# A minibinder against an Acinetobacter TetR/AcrR family regulator

A tryptophan stood out at the binding site, its broad indole ring offering both a nonpolar face and a hydrogen-bond donor. It belonged to the target, a TetR/AcrR family transcriptional regulator C-terminal domain-containing protein from Acinetobacter. The binder was a three-helix protein of 63 residues.

Target sequence: MLEGVIRLESYLTISDEQFEKSFGLPLYDVLKSFGLRYVKFINNREILRWGRLIASAAIKTPNLPERFFAAGPGRGQYMLIALLSQAIAKGELKRCEPQVAADNLTGLWLGFTNLEVKLGVRPALSAQEIENRVEHGINVFMAFYANKNQIN

Starting binder: SNIVEVLGFIIFLFYFFDVDDKKELKKMLKTLKVLKKESKNESKEIREVIKEMIKFVEKRLKQ

The two are predicted to dock like this:
Amino acid sequence: MLEGVIRLESYLTISDEQFEKSFGLPLYDVLKSFGLRYVKFINNREILRWGRLIASAAIKTPNLPERFFAAGPGRGQYMLIALLSQAIAKGELKRCEPQVAADNLTGLWLGFTNLEVKLGVRPALSAQEIENRVEHGINVFMAFYANKNQIN
Amino acid sequence: SNIVEVLGFIIFLFYFFDVDDKKELKKMLKTLKVLKKESKNESKEIREVIKEMIKFVEKRLKQ
Repeated sequence: MLEGVIRLESYLTISDEQFEKSFGLPLYDVLKSFGLRYVKFINNREILRWGRLIASAAIKTPNLPERFFAAGPGRGQYMLIALLSQAIAKGELKRCEPQVAADNLTGLWLGFTNLEVKLGVRPALSAQEIENRVEHGINVFMAFYANKNQIN
Repeated sequence: SNIVEVLGFIIFLFYFFDVDDKKELKKMLKTLKVLKKESKNESKEIREVIKEMIKFVEKRLKQ
């Protein structure tokens, strides 16, 4: 049954290899590439709709959102934490708790729009809005977290 | 059963990585159809997500 999933997981193995190759890339470019994928994913119309469905199902099946999140969307959070952990280890970012830094960076990207989009108060972010927010969030993030002596 | 976990993982691969390789999409579709068959005891919401996910994978296969 899960053999197809095992082959799909090799896709993450390839991503791990590309992640390690990012050691030679400028940190800004690494974070921008990740941020575009992450924010686009969070703002995807189907993902938003299915998120509401799964939350509704939690009334009858309390562990359902946790199971779904950990196996799928939560992987994006772990990938960001790993990217930031490597940047800290390389001296490109100040020493800090990488989970807190990842939380702050995603907060900068999503801001008020996270709740507004989830509740349907505004439309999902456009591609241009996503790019602008990802770049702006990285700039604000780096103003605090960048290690001035190590950024190239 | 691990239907929810497999579904969440497929959704992540499909939407986060924007998988467009036809061999990978066919594997996703095969897996989703097995999930659909085995999902009789899952919530309406999970069964709906599986059904819709099949539709979107099929659509991407057609380009």

All structures were modelled, and all effects on binding were predicted from them rather than measured. In each round, replacements were made in the best design so far, called the reference, and the variant was compared with it.

## Round 1

Due to replacing Asp18 with Leu and Glu24 with Asp in the binder, the predicted interaction was undermined. Loop residue 18 exchanged a salt bridge to target Lys40 for packing against Arg37, while Asp24 in helix 2 met target Tyr11. The lost charge pair may have mattered, and the starting design remained the reference.

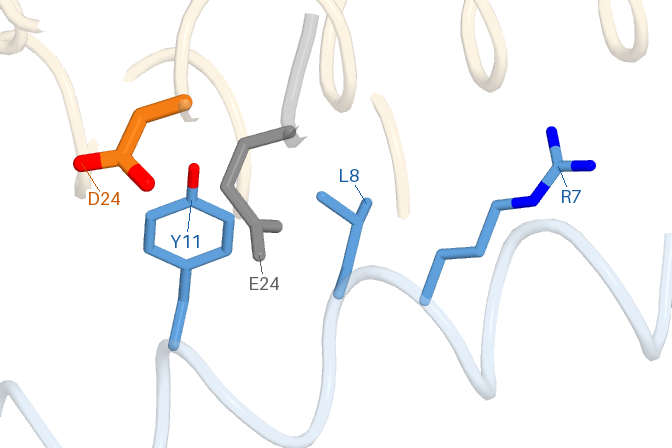
Binder Glu24 to Asp is shown with the old side chain in gray, the new in orange, and target Arg7, Leu8 and Tyr11 in blue. Only one of the repeated predictions is pictured each time, with dashes for its possible hydrogen bonds; only those that persist from model to model count as bonds in the text.

## Round 2

With Val4 to Asn and Phe9 to Lys, both in binder helix 1, predicted binding moved sharply downward. Val4 had rested against target Leu64, Arg67 and Phe68, of which asparagine kept only Leu64. Lys9 formed a salt bridge with target Glu9 but lacked the ring's contacts with target Leu8 and Arg75. The new charge pair apparently could not repay the lost packing.

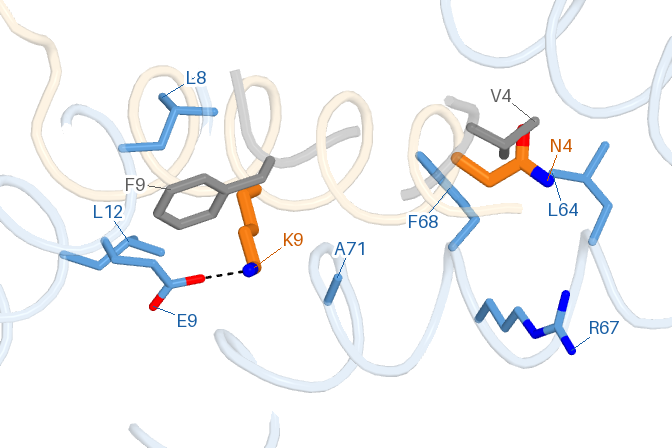
Binder Phe9 to Lys and Val4 to Asn appear with target Leu8, Glu9, Leu64 and Phe68.

## Round 3

Judged against the reference, binder Phe16 to Asp, Val19 to Glu and Phe56 to Tyr diminished predicted binding. Phe16 in helix 1 had nestled among target Phe34, Arg37, Tyr38, Phe41 and Met79. Aspartate, poorly suited to this largely nonpolar pocket, hydrogen-bonded to target Ser15 instead, and the binder shifted. Loop residue Glu19 grazed target Asn44, and Tyr56 kept its predecessor's partners.

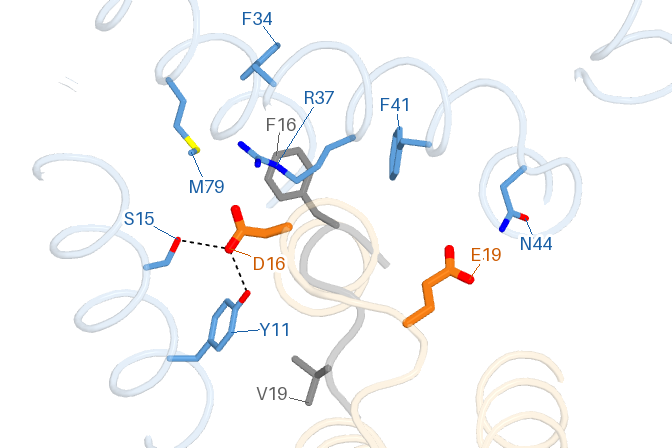
Binder Phe16 to Asp and Val19 to Glu appear with target Ser15, Phe34, Phe41 and Asn44.

## Round 4

Introducing Asn2 to Val and Val4 to Tyr into the binder was expected to make binding weaker. Loop position 2 stayed at the fringe. Tyr4 reached target Thr61 and kept Leu64 but left Arg67 and Phe68, suggesting that the ring did not fit where valine had.

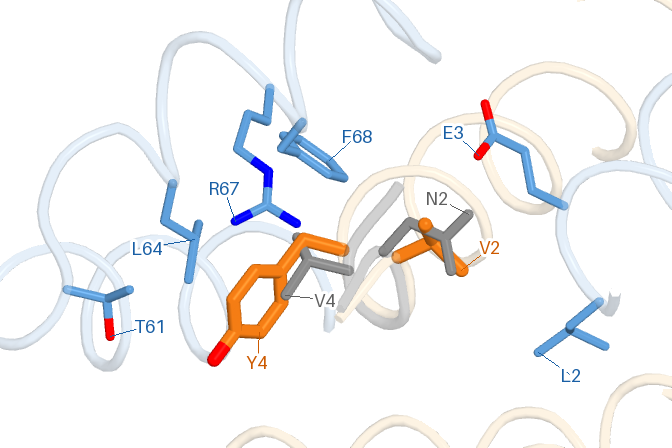
Binder Val4 to Tyr and Asn2 to Val appear with target Thr61, Leu64, Arg67 and Phe68.

## Round 5

For the binder carrying Leu13 to Asp, Glu38 to Asp and Glu45 to Asn, computed affinity declined. Position 13 in helix 1 traded packing with target Leu8, Tyr11 and Leu12 for a salt bridge to Arg75. Asp38 in helix 2 lost target Met1, while Asn45 in helix 3 added a hydrogen bond to the backbone of target Leu53. Polar gains again seemed insufficient to replace packing.

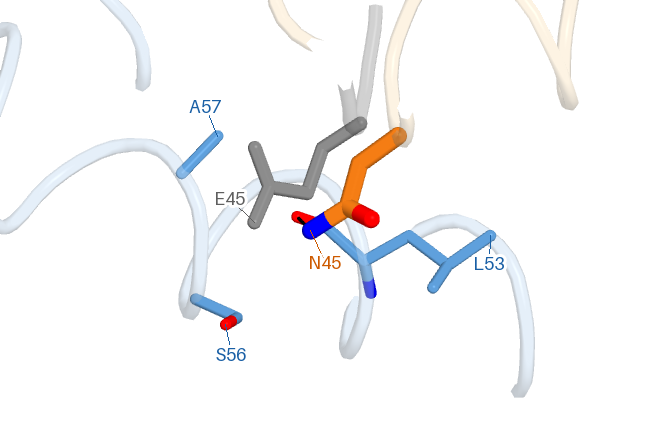
Binder Glu45 to Asn is shown with target Leu53, Ser56 and Ala57.

## Round 6

Set against the reference, binder Phe12 to Pro with Glu24 to Phe was predicted to be roughly equivalent. Phe12 in helix 1 had touched target Phe41, Gly72, Arg75, Gly76 and Met79. Proline met target Phe68 and Ala71 instead, Phe24 lay against target Tyr11, and the binder repositioned. Since proline usually strains a helix, the contacts did not readily explain the tie. The reference was retained.

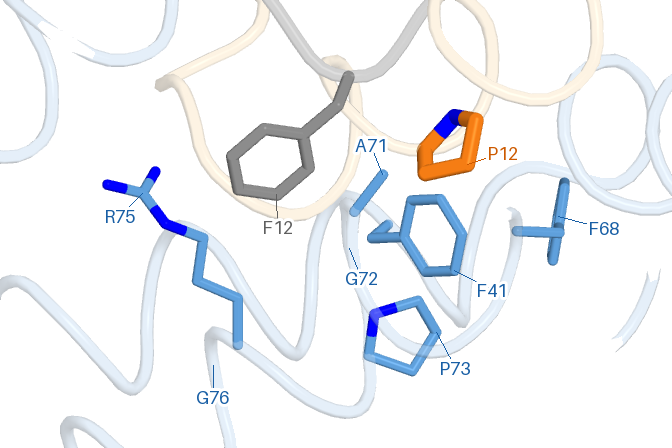
Binder Phe12 to Pro appears with target Phe41, Phe68, Ala71 and Gly72.

## Round 7

Due to binder Leu13 to Trp, Thr31 to Arg and Met53 to Ser, the modelled interaction was severely undermined. Trp13 kept target Tyr11 and reached Ser15 but lost Leu8 and Leu12. Arg31 in helix 2 placed a positive charge beside target Arg7, and Ser53 in helix 3 scarcely reached target Trp50, against which methionine had packed. Any of these could have contributed.

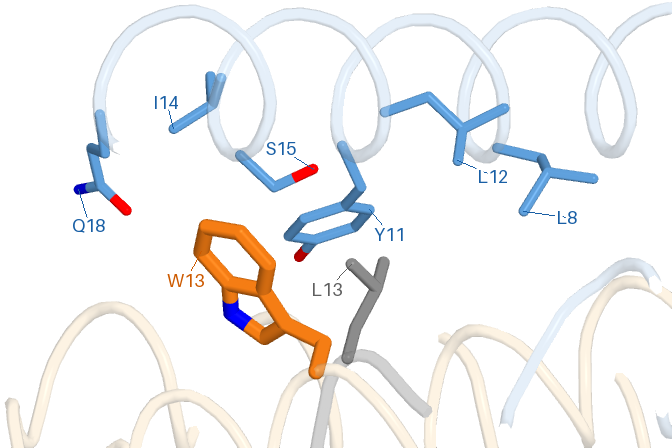
Binder Leu13 to Trp is shown with target Leu8, Tyr11, Leu12 and Ser15.

## Round 8

With binder Gly8 to Ala alone, predicted binding moved upward. Glycine in helix 1 had only brushed target Phe68, Ala71 and Gly72, whereas alanine packed against Phe68 and Ala71. Its methyl group probably filled a small gap and may also have steadied the helix. This variant became the reference.

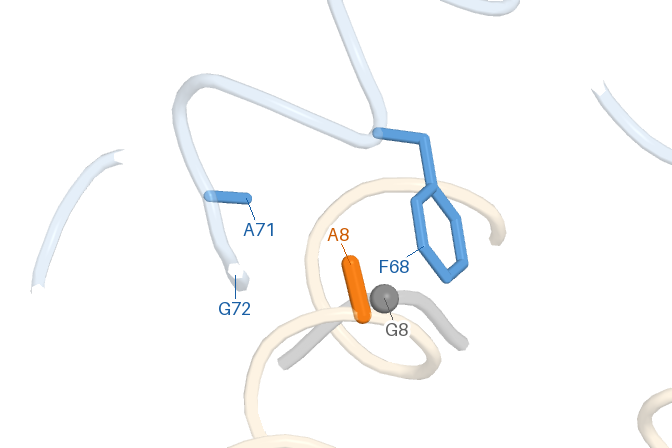
Binder Gly8 to Ala appears with target Phe68, Ala71 and Gly72.

## Round 9

Judged against the new reference, binder Phe16 to Ala greatly diminished predicted binding. Alanine kept the backbone hydrogen bond to target Arg37 and the contact with Met79, but lost the target's aromatic cluster of Phe34, Tyr38 and Phe41, and the binder shifted. As the sole replacement, it pointed to the phenyl ring as an anchor.

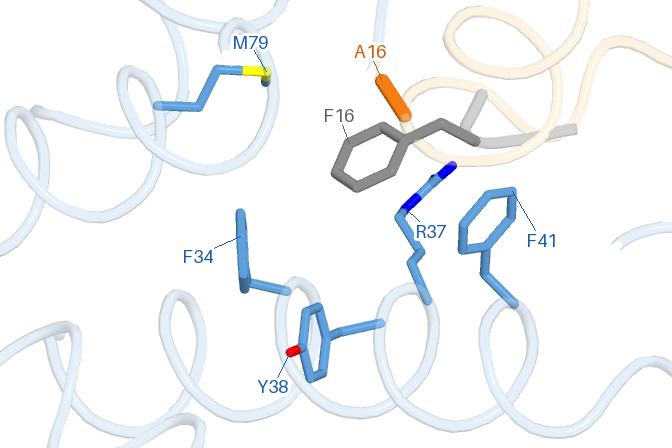
Binder Phe16 to Ala is shown with target Phe34, Arg37, Tyr38, Phe41 and Met79.

## Round 10

Introducing Phe16 to Trp, Phe17 to Met and Ser43 to Asp into the binder was expected to make binding much weaker. Trp16 retained target Phe34 and Tyr38 but lost Phe41 and Met79, perhaps because the larger ring fitted poorly. Neighbouring Met17 kept target Ser15 but lost Gln18 and Met79. A new salt bridge from loop residue Asp43 to target Lys60 did not compensate.

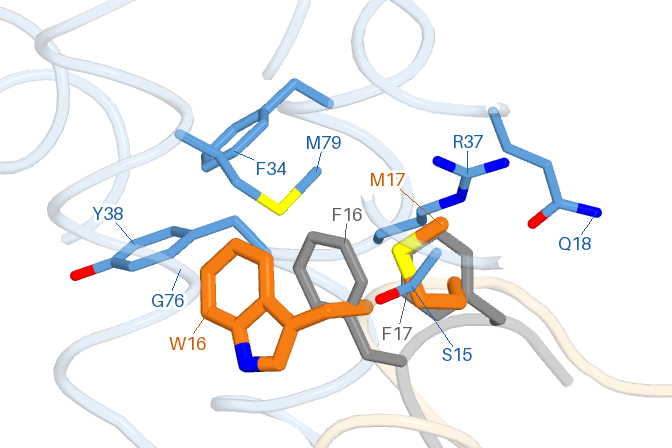
Binder Phe16 to Trp and Phe17 to Met appear with target Ser15, Phe34, Tyr38 and Met79.

## Round 11

For the binder carrying Ile10 to Leu and Val49 to Ile, computed affinity improved. Val49 in helix 3 had packed only against target Trp50, while the longer isoleucine also reached Leu53 and Ile54. Position 10 in helix 1, previously without a steady partner, now grazed target Tyr11. Fuller nonpolar packing was a plausible cause, although neither replacement was tested alone. Both entered the reference.

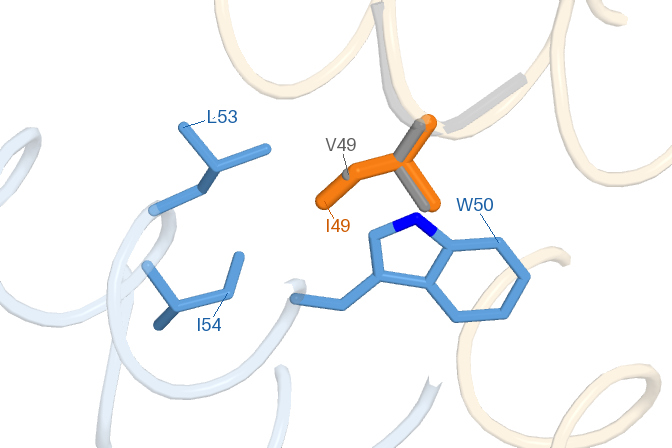
Binder Val49 to Ile is shown with target Trp50, Leu53 and Ile54.

## Round 12

Set against that reference, binder Asn2 to Trp with Leu10 to Ile was predicted to be weaker. Position 2 exchanged a glancing contact with target Met1 for one with Arg67, and position 10 still only skimmed target Tyr11. Such faint contacts left the decline unexplained.

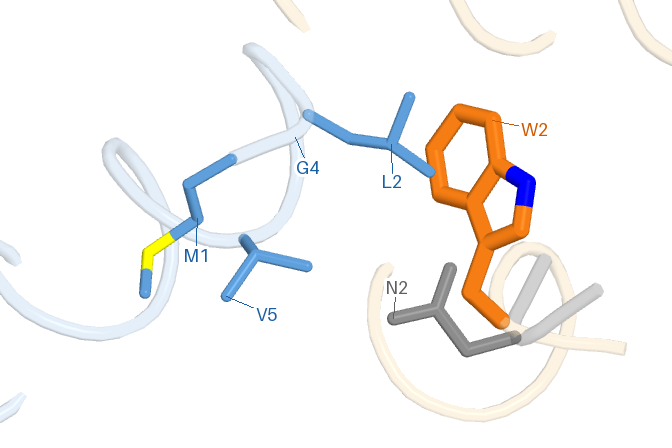
Binder Asn2 to Trp appears with target Met1, Leu2, Gly4 and Val5.

## Round 13

Due to binder Ala8 to Gln, the predicted interaction was severely undermined. Glutamine kept target Phe68 and Ala71 and added Gly72, but binder Glu5 lost its packing against target Arg67. The long polar side chain probably crowded a space that had accommodated a methyl group.

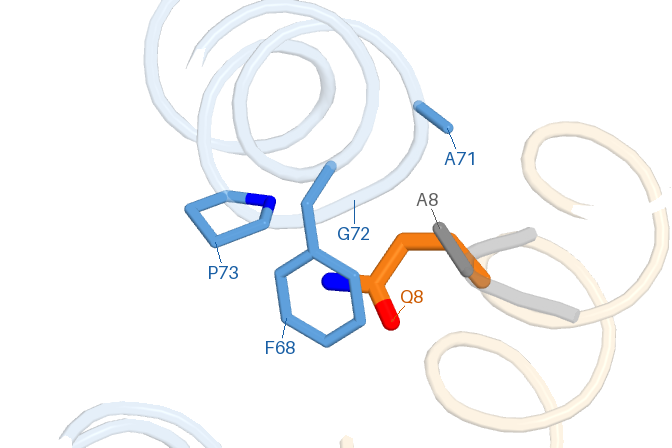
Binder Ala8 to Gln is shown with target Phe68, Ala71, Gly72 and Pro73.

## Round 14

With binder Asp18 to Tyr, Glu45 to Phe and Glu52 to Trp, predicted binding moved steeply downward. The complex could not be modelled reliably, so the new contacts were unknown. Glu45 had lain against target Leu53 and Ala57, Asp18 had paired with target Lys40, and Glu52 in helix 3 had paired with target Arg49 while hydrogen-bonding to Trp50. Removing the salt bridges and adding bulk may both have hurt.

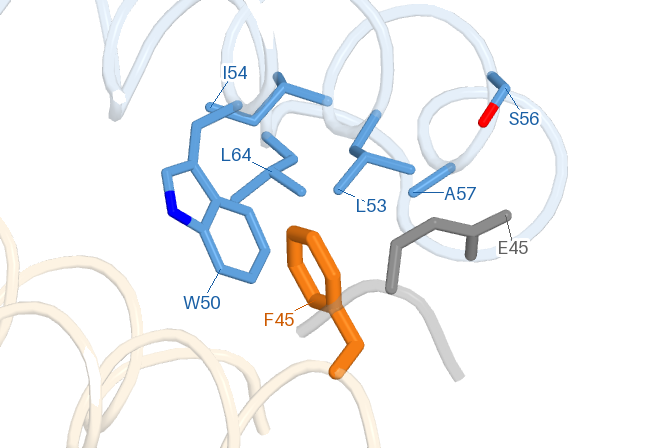
Binder Glu45 to Phe appears with target Trp50, Leu53, Ile54 and Ala57.

## Round 15

Introducing Glu45 to Leu into the binder was expected to leave binding about the same. Leucine kept target Leu53 and exchanged Ala57 for Ile54. Meanwhile, binder Ile49 lost target Leu53 and Ile54, and binder Glu48 lost its salt bridge to target Arg49. Gains and losses seemingly cancelled, and the reference stood.

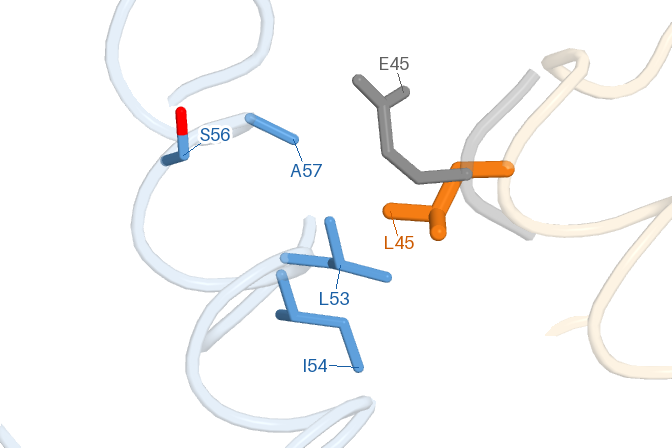
Binder Glu45 to Leu is shown with target Leu53, Ile54, Ser56 and Ala57.

## Round 16

For the binder carrying Thr31 to Pro, computed affinity declined sharply. Threonine had lightly touched target Gly4 and Tyr11, whereas proline packed against Arg7 and Leu8. Elsewhere, binder Ile46 lost target Leu64 and binder Ile49 lost target Trp50. Lacking a backbone amide hydrogen, proline may have distorted helix 2 and disturbed the adjoining helices.

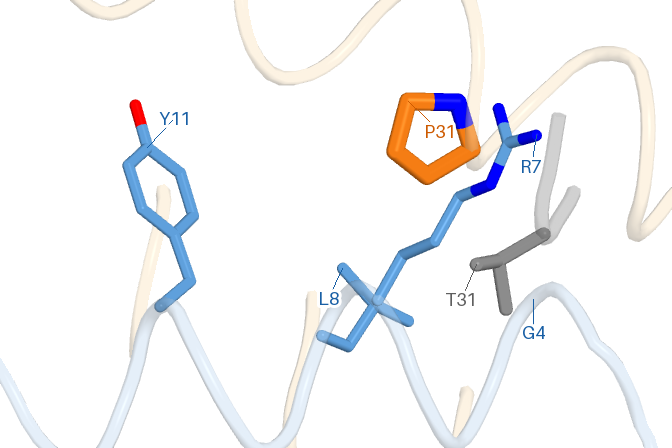
Binder Thr31 to Pro appears with target Gly4, Arg7, Leu8 and Tyr11.

## Round 17

Judged against the reference, binder Val4 to Gln, Leu13 to Tyr and Tyr15 to Arg greatly diminished predicted binding. No dependable arrangement of the complex emerged. Tyr15 had fitted against target Phe41, Asn44, Glu46, Ile47 and Trp50, Leu13 against target Tyr11, and Val4 against the patch around target Leu64. More polar side chains along helix 1 plausibly disrupted this packing.

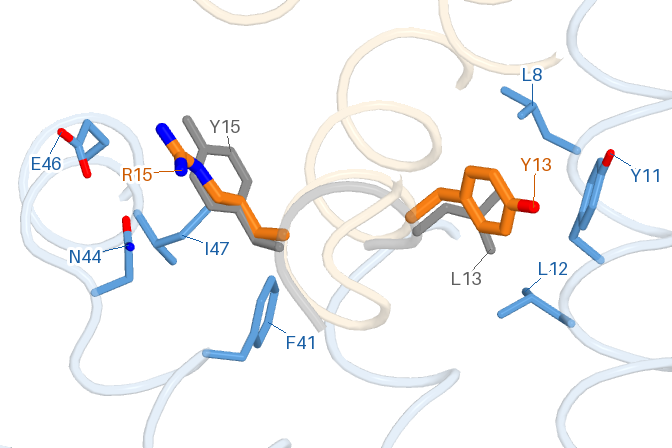
Binder Tyr15 to Arg and Leu13 to Tyr appear with target Tyr11, Phe41, Glu46 and Ile47.

## Round 18

Set against the reference, the binder with Ala8 to Ser, Glu45 to Ala and Phe56 to Ile was predicted to bind more strongly. Ser8 preserved alanine's packing and added hydrogen bonds to the backbone of target Phe68 and Gly72. In helix 3, Ala45 kept target Leu53 but lost Ala57, and Ile56 retained target Glu46 and Trp50. The small hydroxyl offered a plausible explanation, but its effect was not isolated. All three replacements were kept.

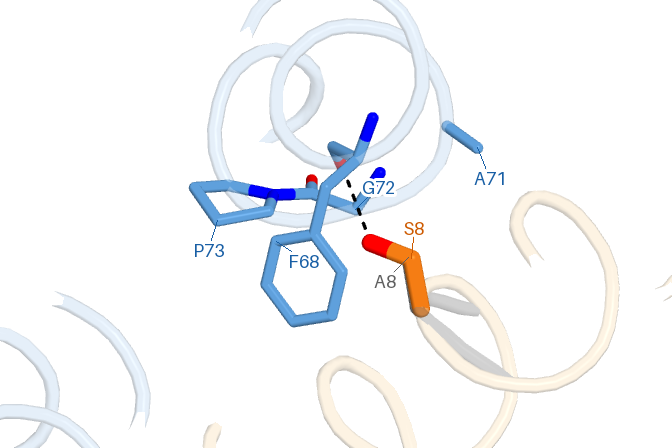
Binder Ala8 to Ser is shown with target Phe68, Ala71, Gly72 and Pro73.

## The resulting design and the target's preferences

The variant from round 18 was the best overall, with far better predicted binding than the start and a confidently modelled interface. It differed from the start by Ser8, Leu10, Ala45, Ile49 and Ile56.

Final binder: SNIVEVLSFLIFLFYFFDVDDKKELKKMLKTLKVLKKESKNESKAIREIIKEMIKIVEKRLKQ

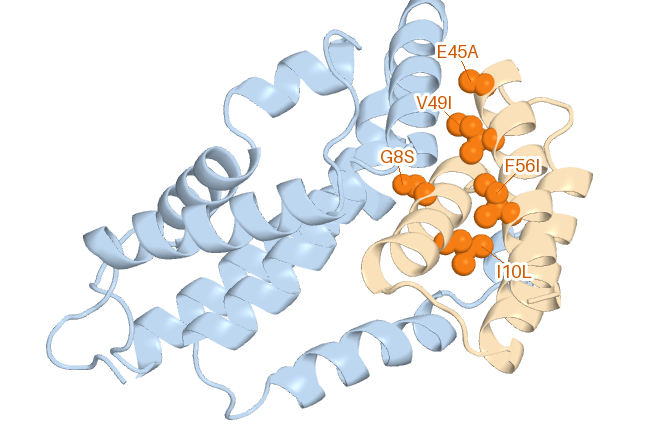
The final complex shows the target in pale blue, the binder in pale orange and the changed side chains as orange spheres.

The predictions favored a largely nonpolar face on binder helix 1. Phenylalanine at position 16, seated among target Phe34, Tyr38 and Phe41, was the clearest anchor. Position 8, opposite target Phe68 and Ala71, called for a small side chain, alanine or serine. Grouped replacements gave less direct support to compact Val4, aromatic Phe9, Tyr15 and Phe17, and aliphatic Leu13. Binder Phe12 packed broadly, yet one repositioned variant fared about as well without it.

On helix 3, the favored design surrounded target Trp50 with nonpolar Ile49, Met53 and Ile56, while binder Glu52 hydrogen-bonded to the indole and paired with target Arg49. Binder position 45 was more tolerant, accepting glutamate, leucine or, alongside other changes, alanine.

The predictions disfavored a long side chain at binder position 8, loss of the phenyl ring at 16 and proline at 31. They also went against variants that traded nonpolar packing for new salt bridges, or that removed the existing ones to target Lys40 and Arg49 in favor of aromatic bulk.